Antibody substitutions at the surface of a DUF1858 protein

The surface this antibody covers on its target, a bacterial DUF1858 domain-containing protein, combines a helical stretch rich in charged side chains with a neighbouring hydrophobic patch. All the structures and binding effects described here come from computation, and none has been measured.

Target sequence: MTVLEVIHRHRKTETVFRKYDEQAGVCICCQALFETLEEVAGKYNLSLEGLLLELEAVASPVHPV

Starting antibody Fv: VH: QVQLVQSGAEVKKPGSSVKVSCKASGYISDLGTYSWVRQAPGQGLEYLGYIVPYFGYTNYNEKFKGRVTITADKSTSTAYMELSSLRSEDTAVYYCARTEMDVETGEEINVWGQGTMVTVSS VL: DVVMTQSPLSLPVTLGQPASISCRSSQSLLISDGYNYLNWFQQRPGQSPRRLIYKGSNRASGVPDRFSGSGSGTDFTLKISRVEAEDVGVYYCMQTIGGRWTFGQGTKLEIK

Each chain is numbered sequentially. Antibody residues carry HC for the heavy chain or LC for the light chain, and residues without a prefix belong to the target.

At the start, the first HC loop meets Ile7, His8 and Arg11, the second covers Leu33 and Phe34 and reaches Glu14, and the third lies against Glu5, His8 and Arg9. The LC contacts Met1, Thr2, Glu5 and Thr36. Each candidate is built on, and compared with, the parent sequence, meaning the best design so far.

The first candidate combines HC Val52→Met and HC Met101→Gln. Prediction places it below the parent sequence. In the parent, HC Val52 rests against Leu33 and Phe34, while HC Met101 lies along Glu5, His8 and Arg9 and hydrogen bonds to His8 through its backbone. The candidate has no reliable modelled pose, so either site could be responsible.

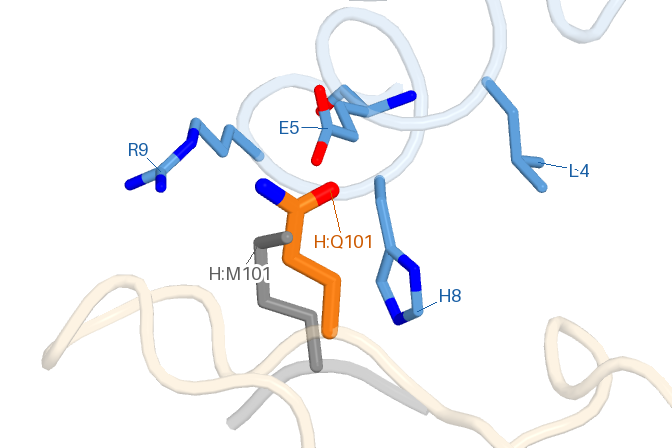
HC Met101→Gln overlaid on the parent pose, with the old side chain in gray, the new one in orange, and target Glu5, His8 and Arg9 in blue. Here and below, any dashes link polar atoms that lie close in one sampled model; the discussion ignores those that don't recur across predictions.

Next come HC Tyr57→Asn and HC Met101→Asp. Candidate and parent are predicted to bind about equally. HC Asn57 keeps the tyrosine's contacts with Cys30 and Leu33 but loses Gln31 and Phe34. HC Asp101 holds on to His8, although its charge sits close to the similarly charged Glu5. New packing of HC Tyr54 against Glu14 may offset some of this.

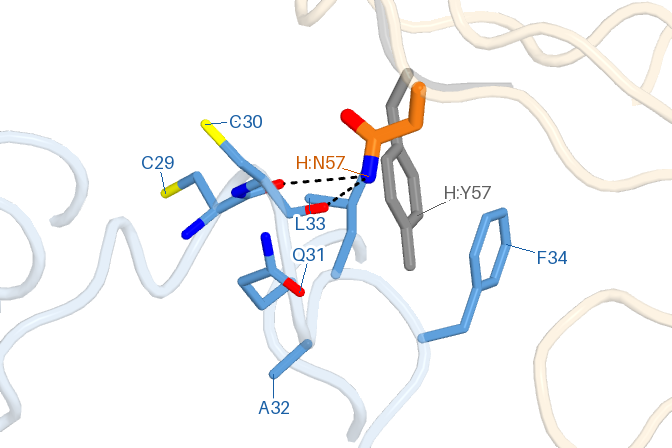
HC Tyr57→Asn beside target Cys30, Gln31, Leu33 and Phe34.

The HC Tyr54→Phe form is expected to perform worse than the parent sequence. The substitution removes only a hydroxyl, from a tyrosine that hydrogen bonds to Glu14. No dependable pose emerges, but losing that bond is the simplest explanation.

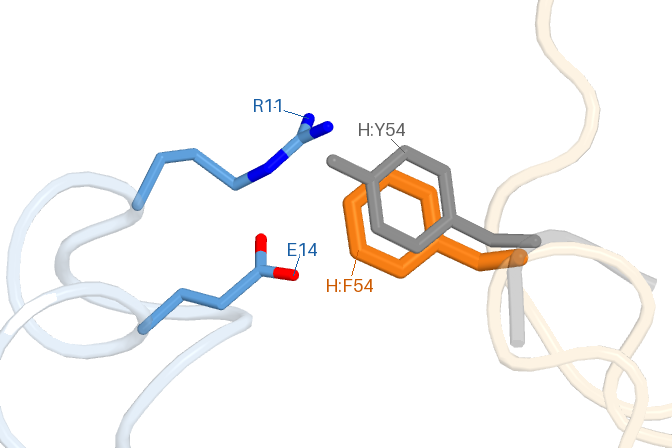
HC Tyr54→Phe overlaid on the parent pose, near target Arg11 and Glu14.

With HC Gly106→Asp, the computed grip on the target is about as tight as before. The glycine only grazes Arg9, and the aspartate makes no lasting contact in a model where the antibody sits differently. Placing an acid near an arginine does not guarantee a salt bridge.

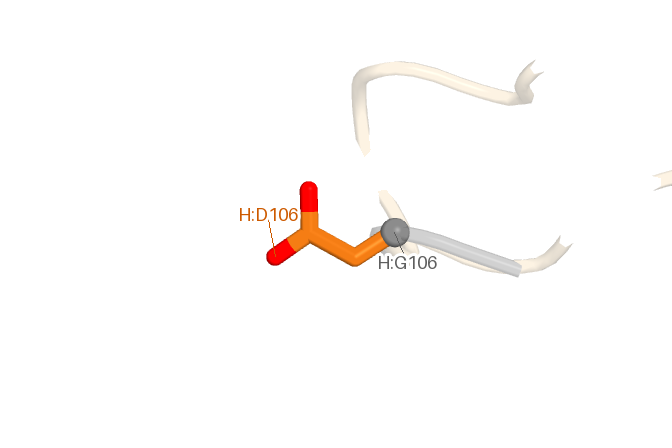
HC Gly106→Asp with the parent laid onto the candidate's pose, and no target residue close enough to draw.

Pairing LC Ser32→Phe with LC Lys55→Val puts the candidate far below the parent sequence in the predictions. LC Lys55 forms a salt bridge with Glu5 that valine cannot make, and LC Ser32 brushes Thr36 and Glu38, polar surroundings for a phenyl ring. Either change could be costly, and there is no trustworthy pose to inspect.

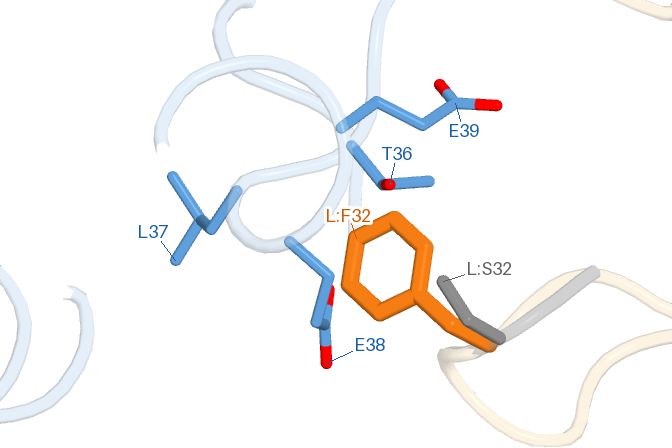
LC Ser32→Phe overlaid on the parent pose, near target Thr36, Glu38 and Glu39.

Now consider HC Tyr57→Leu, which is predicted to bind far more weakly than the parent sequence. The tyrosine touches Cys30, Gln31, Leu33 and Phe34 and hydrogen bonds to the Gln31 backbone. The leucine candidate cannot be placed with confidence, and hydrophobic character alone appears insufficient here.

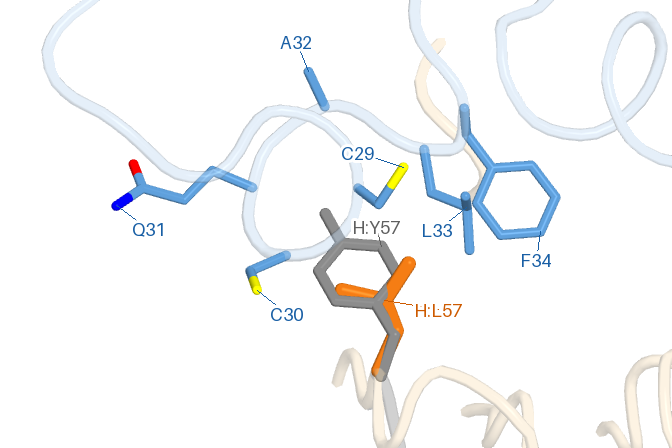
HC Tyr57→Leu overlaid on the parent pose, near target Cys30, Gln31, Leu33 and Phe34.

The HC Tyr57→Val form performs better in the calculations and becomes the parent sequence. Valine keeps Cys30 and Leu33 while giving up Gln31 and Phe34, so the tyrosine's hydrogen bond is dispensable. Contacts alone do not explain the gain. A compact side chain that branches next to the backbone may fit here in a way the longer leucine cannot.

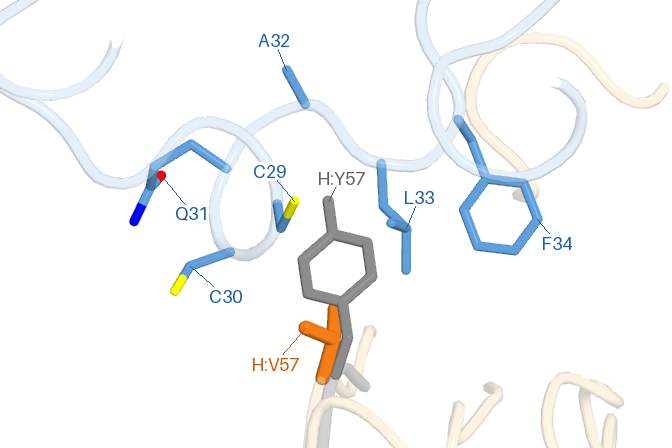
HC Tyr57→Val beside target Cys30, Gln31, Leu33 and Phe34.

With HC Leu31→Tyr, the predicted grip is far looser than before. The leucine nestles among Ile7, His8 and Arg11 on the helix. A tyrosine ring may be too bulky for that space, although no settled pose is available to confirm crowding.

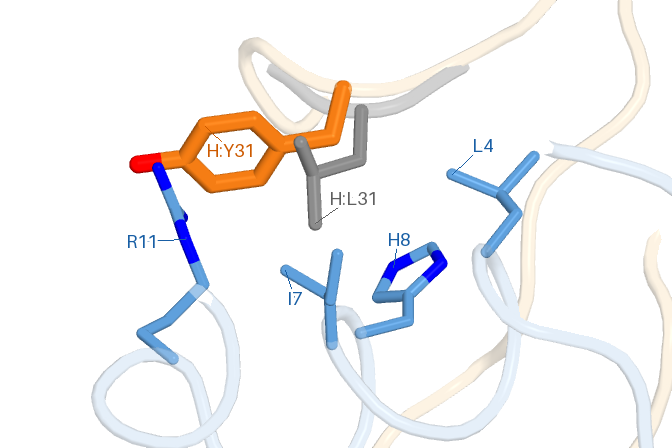
HC Leu31→Tyr overlaid on the parent pose, near target Ile7, His8 and Arg11.

A candidate carrying HC Tyr54→Arg and LC Ser32→Asp is computed to be roughly level with the parent sequence. HC Arg54 replaces the tyrosine's hydrogen bond and packing at Glu14 with a salt bridge, but approaches the positive Arg11. LC Asp32 still lies against Glu38 and adds a hydrogen bond to Thr36, yet brings negative charge near Glu38 and Glu39. Attraction and repulsion plausibly cancel.

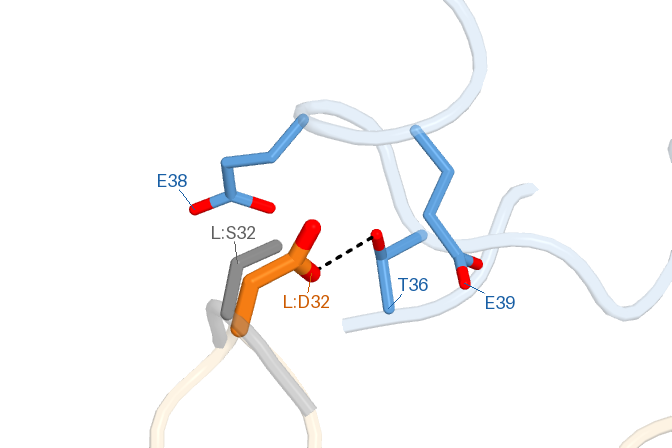
LC Ser32→Asp beside target Thr36, Glu38 and Glu39.

Set against the parent sequence, HC Phe55→Asp with HC Glu100→Asp is expected to bind much more weakly. HC Phe55 sits among Ile7, Glu14, Cys29 and Leu33, whereas HC Glu100 scarcely reaches His8. Exchanging the ring for an acid beside Glu14 seems the likelier cause, but the substitutions come together and yield no reliable structure.

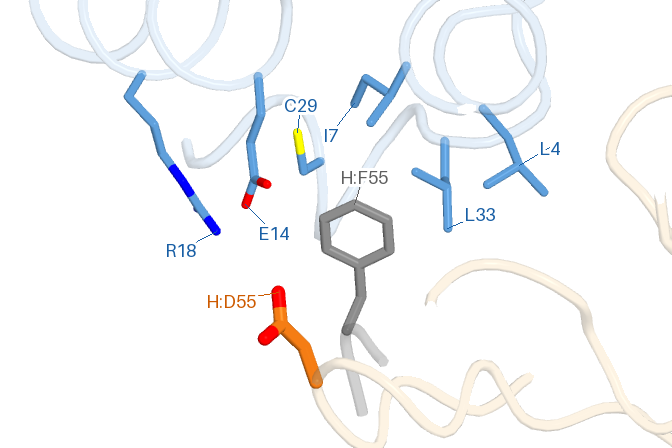
HC Phe55→Asp overlaid on the parent pose, near target Ile7, Glu14, Cys29 and Leu33.

The form with HC Val57→Leu and LC Ile31→His is predicted to perform far worse than the parent sequence. The valine contacts Cys30 and Leu33 and the isoleucine contacts Thr36, while the placement of their replacements is uncertain. The result agrees with the earlier leucine at HC position 57, though the histidine may also contribute.

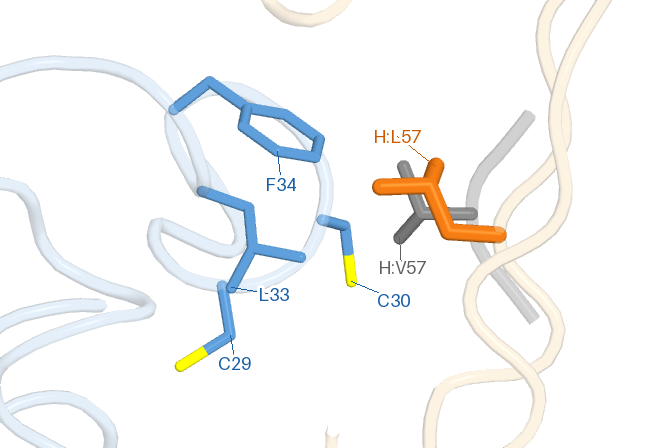
HC Val57→Leu beside target Cys29, Cys30, Leu33 and Phe34.

HC Tyr54→Asn leaves the modelled grip much looser than before. The tyrosine both leans on Glu14 and hydrogen bonds to it. Asparagine can donate a hydrogen bond too, but may be too short to deliver it. Without a clear pose, that remains an inference.

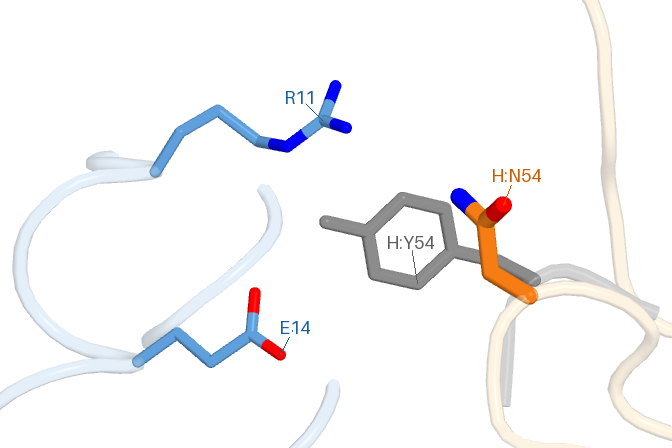
HC Tyr54→Asn overlaid on the parent pose, near target Arg11 and Glu14.

For HC Val57→Asn with LC Ala60→Asp, the calculation places the candidate below the parent sequence. HC Asn57 keeps Leu33 but trades packing against Cys30 for a hydrogen bond to its backbone. LC position 60 has no persistent target contact in either form. This suggests that the polar trade is unfavorable, although an indirect LC effect is possible.

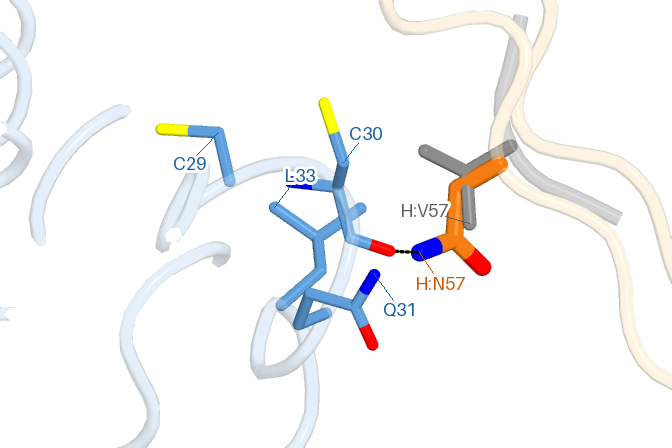
HC Val57→Asn beside target Cys29, Cys30, Gln31 and Leu33.

Take HC Ser29→Asp together with HC Phe55→Arg: predicted binding is about the same as the parent's. HC Asp29 preserves the serine's hydrogen bond to His8. HC Arg55 gives up the ring's packing for a salt bridge with Glu14, close to the like charge of Arg18. Meanwhile, HC Tyr54 picks up Ile7 and Leu33, and HC Leu31 picks up Leu4, so nearby side chains may compensate for the missing ring.

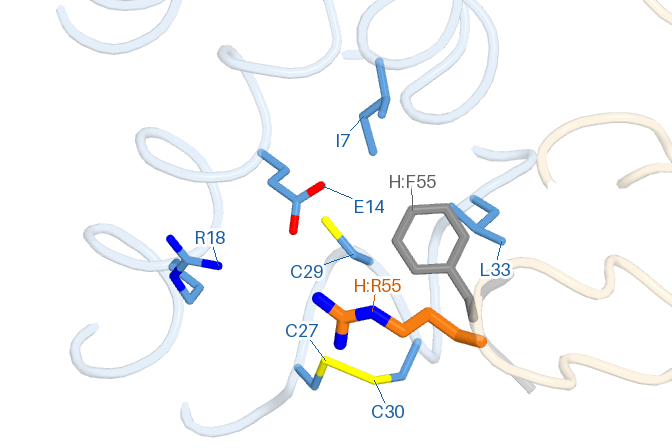
HC Phe55→Arg beside target Ile7, Glu14, Arg18 and Leu33.

The form combining HC Thr33→Val and HC Met101→Leu is computed to perform better than the parent sequence, and both substitutions are carried forward. HC Val33 touches Phe34 as threonine does, with a methyl in place of a hydroxyl, which may suit the aromatic neighbour. HC Leu101 keeps His8 and Arg9 but lacks the methionine's Glu5 contact and backbone hydrogen bond. The gain cannot be assigned to either change alone.

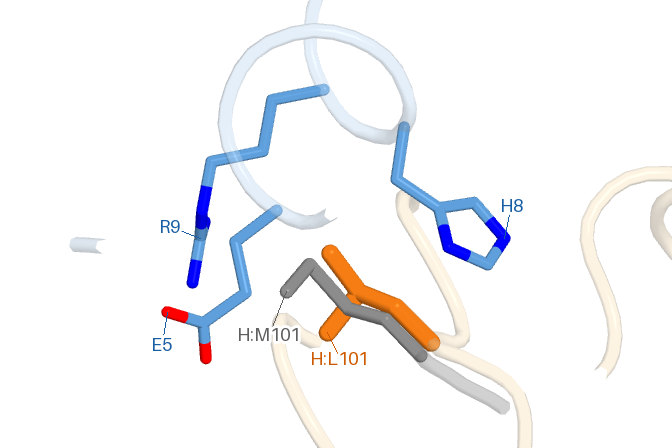
HC Met101→Leu beside target Glu5, His8 and Arg9.

With HC Asp30→Gln and HC Leu101→Gly, the expected grip is looser than before. At HC position 30, a salt bridge to Arg11 becomes a hydrogen bond. HC Gly101 bonds to His8 through its backbone but has no side chain to lay against His8 and Arg9. Both the lost charge and the lost packing could matter.

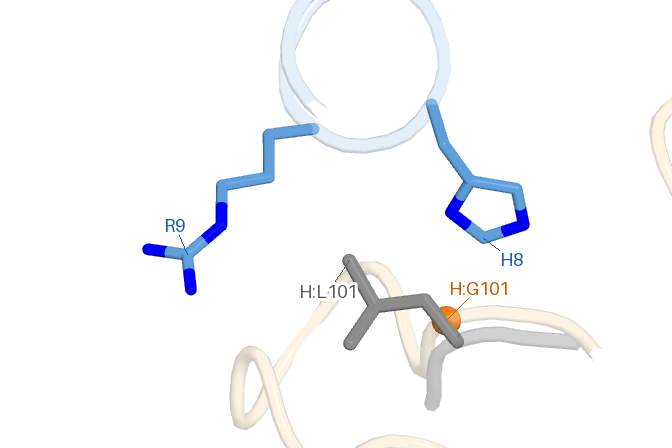
HC Leu101→Gly beside target His8 and Arg9.

Combining HC Gly106→Asp with LC Ile31→Ala lifts the candidate above the parent sequence in the predictions, and both are kept. HC Asp106 now forms a salt bridge with Arg9, which glycine only skims. LC Ala31 retains the isoleucine's faint contact with Thr36 but not with Glu39. Elsewhere, HC Leu101 gains a backbone hydrogen bond to His8, and LC Ser32 switches from hydrogen bonding with Glu38 to resting against it. The same aspartate is neutral on its own in the starting design, so any benefit may depend on the other substitutions.

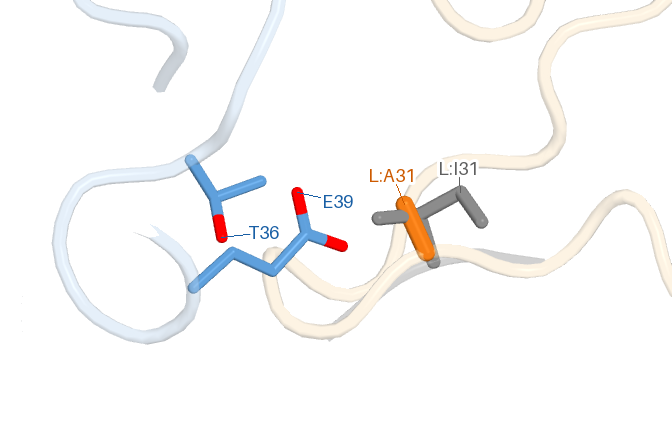
LC Ile31→Ala beside target Thr36 and Glu39.

This candidate is the best overall, carrying HC Thr33→Val, HC Tyr57→Val, HC Met101→Leu, HC Gly106→Asp and LC Ile31→Ala. It is predicted to bind far better than the starting design, and its interface is modelled with confidence.

Final sequence: VH: QVQLVQSGAEVKKPGSSVKVSCKASGYISDLGVYSWVRQAPGQGLEYLGYIVPYFGVTNYNEKFKGRVTITADKSTSTAYMELSSLRSEDTAVYYCARTELDVETDEEINVWGQGTMVTVSS VL: DVVMTQSPLSLPVTLGQPASISCRSSQSLLASDGYNYLNWFQQRPGQSPRRLIYKGSNRASGVPDRFSGSGSGTDFTLKISRVEAEDVGVYYCMQTIGGRWTFGQGTKLEIK

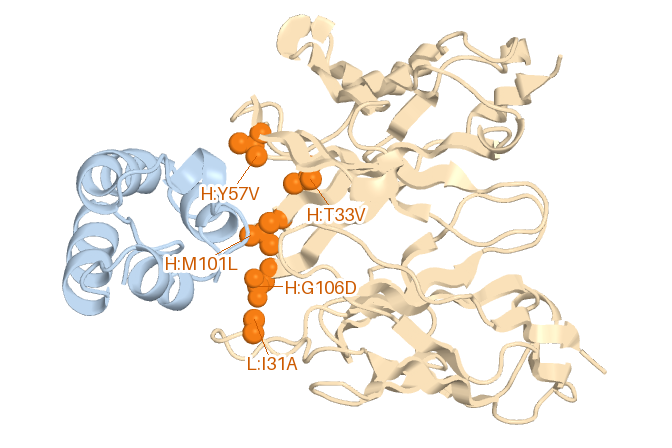
The whole final complex, with the target in pale blue, the antibody in pale orange, and side chains that differ from the start as orange spheres.

Against this target, the predictions favor well-fitted nonpolar side chains bordered by complementary charges. On the helix, HC Leu31 and HC Leu101 pack around His8. Over Cys30, Leu33 and Phe34, the preferred design uses compact valines at HC positions 33, 52 and 57, with HC Phe55 spanning from this patch to Ile7. Around them, HC Asp30 pairs with Arg11, HC Asp106 with Arg9 and LC Lys55 with Glu5. HC position 54 appears to need a hydrogen bond donor long enough to reach Glu14.

The predictions disfavor tyrosine at HC position 31, leucine at HC position 57, and phenylalanine or asparagine at HC position 54. Less certainly, because the evidence comes from paired substitutions, they also argue against an acid at HC position 55, glycine at HC position 101, and giving up the salt bridges to Glu5 and Arg11.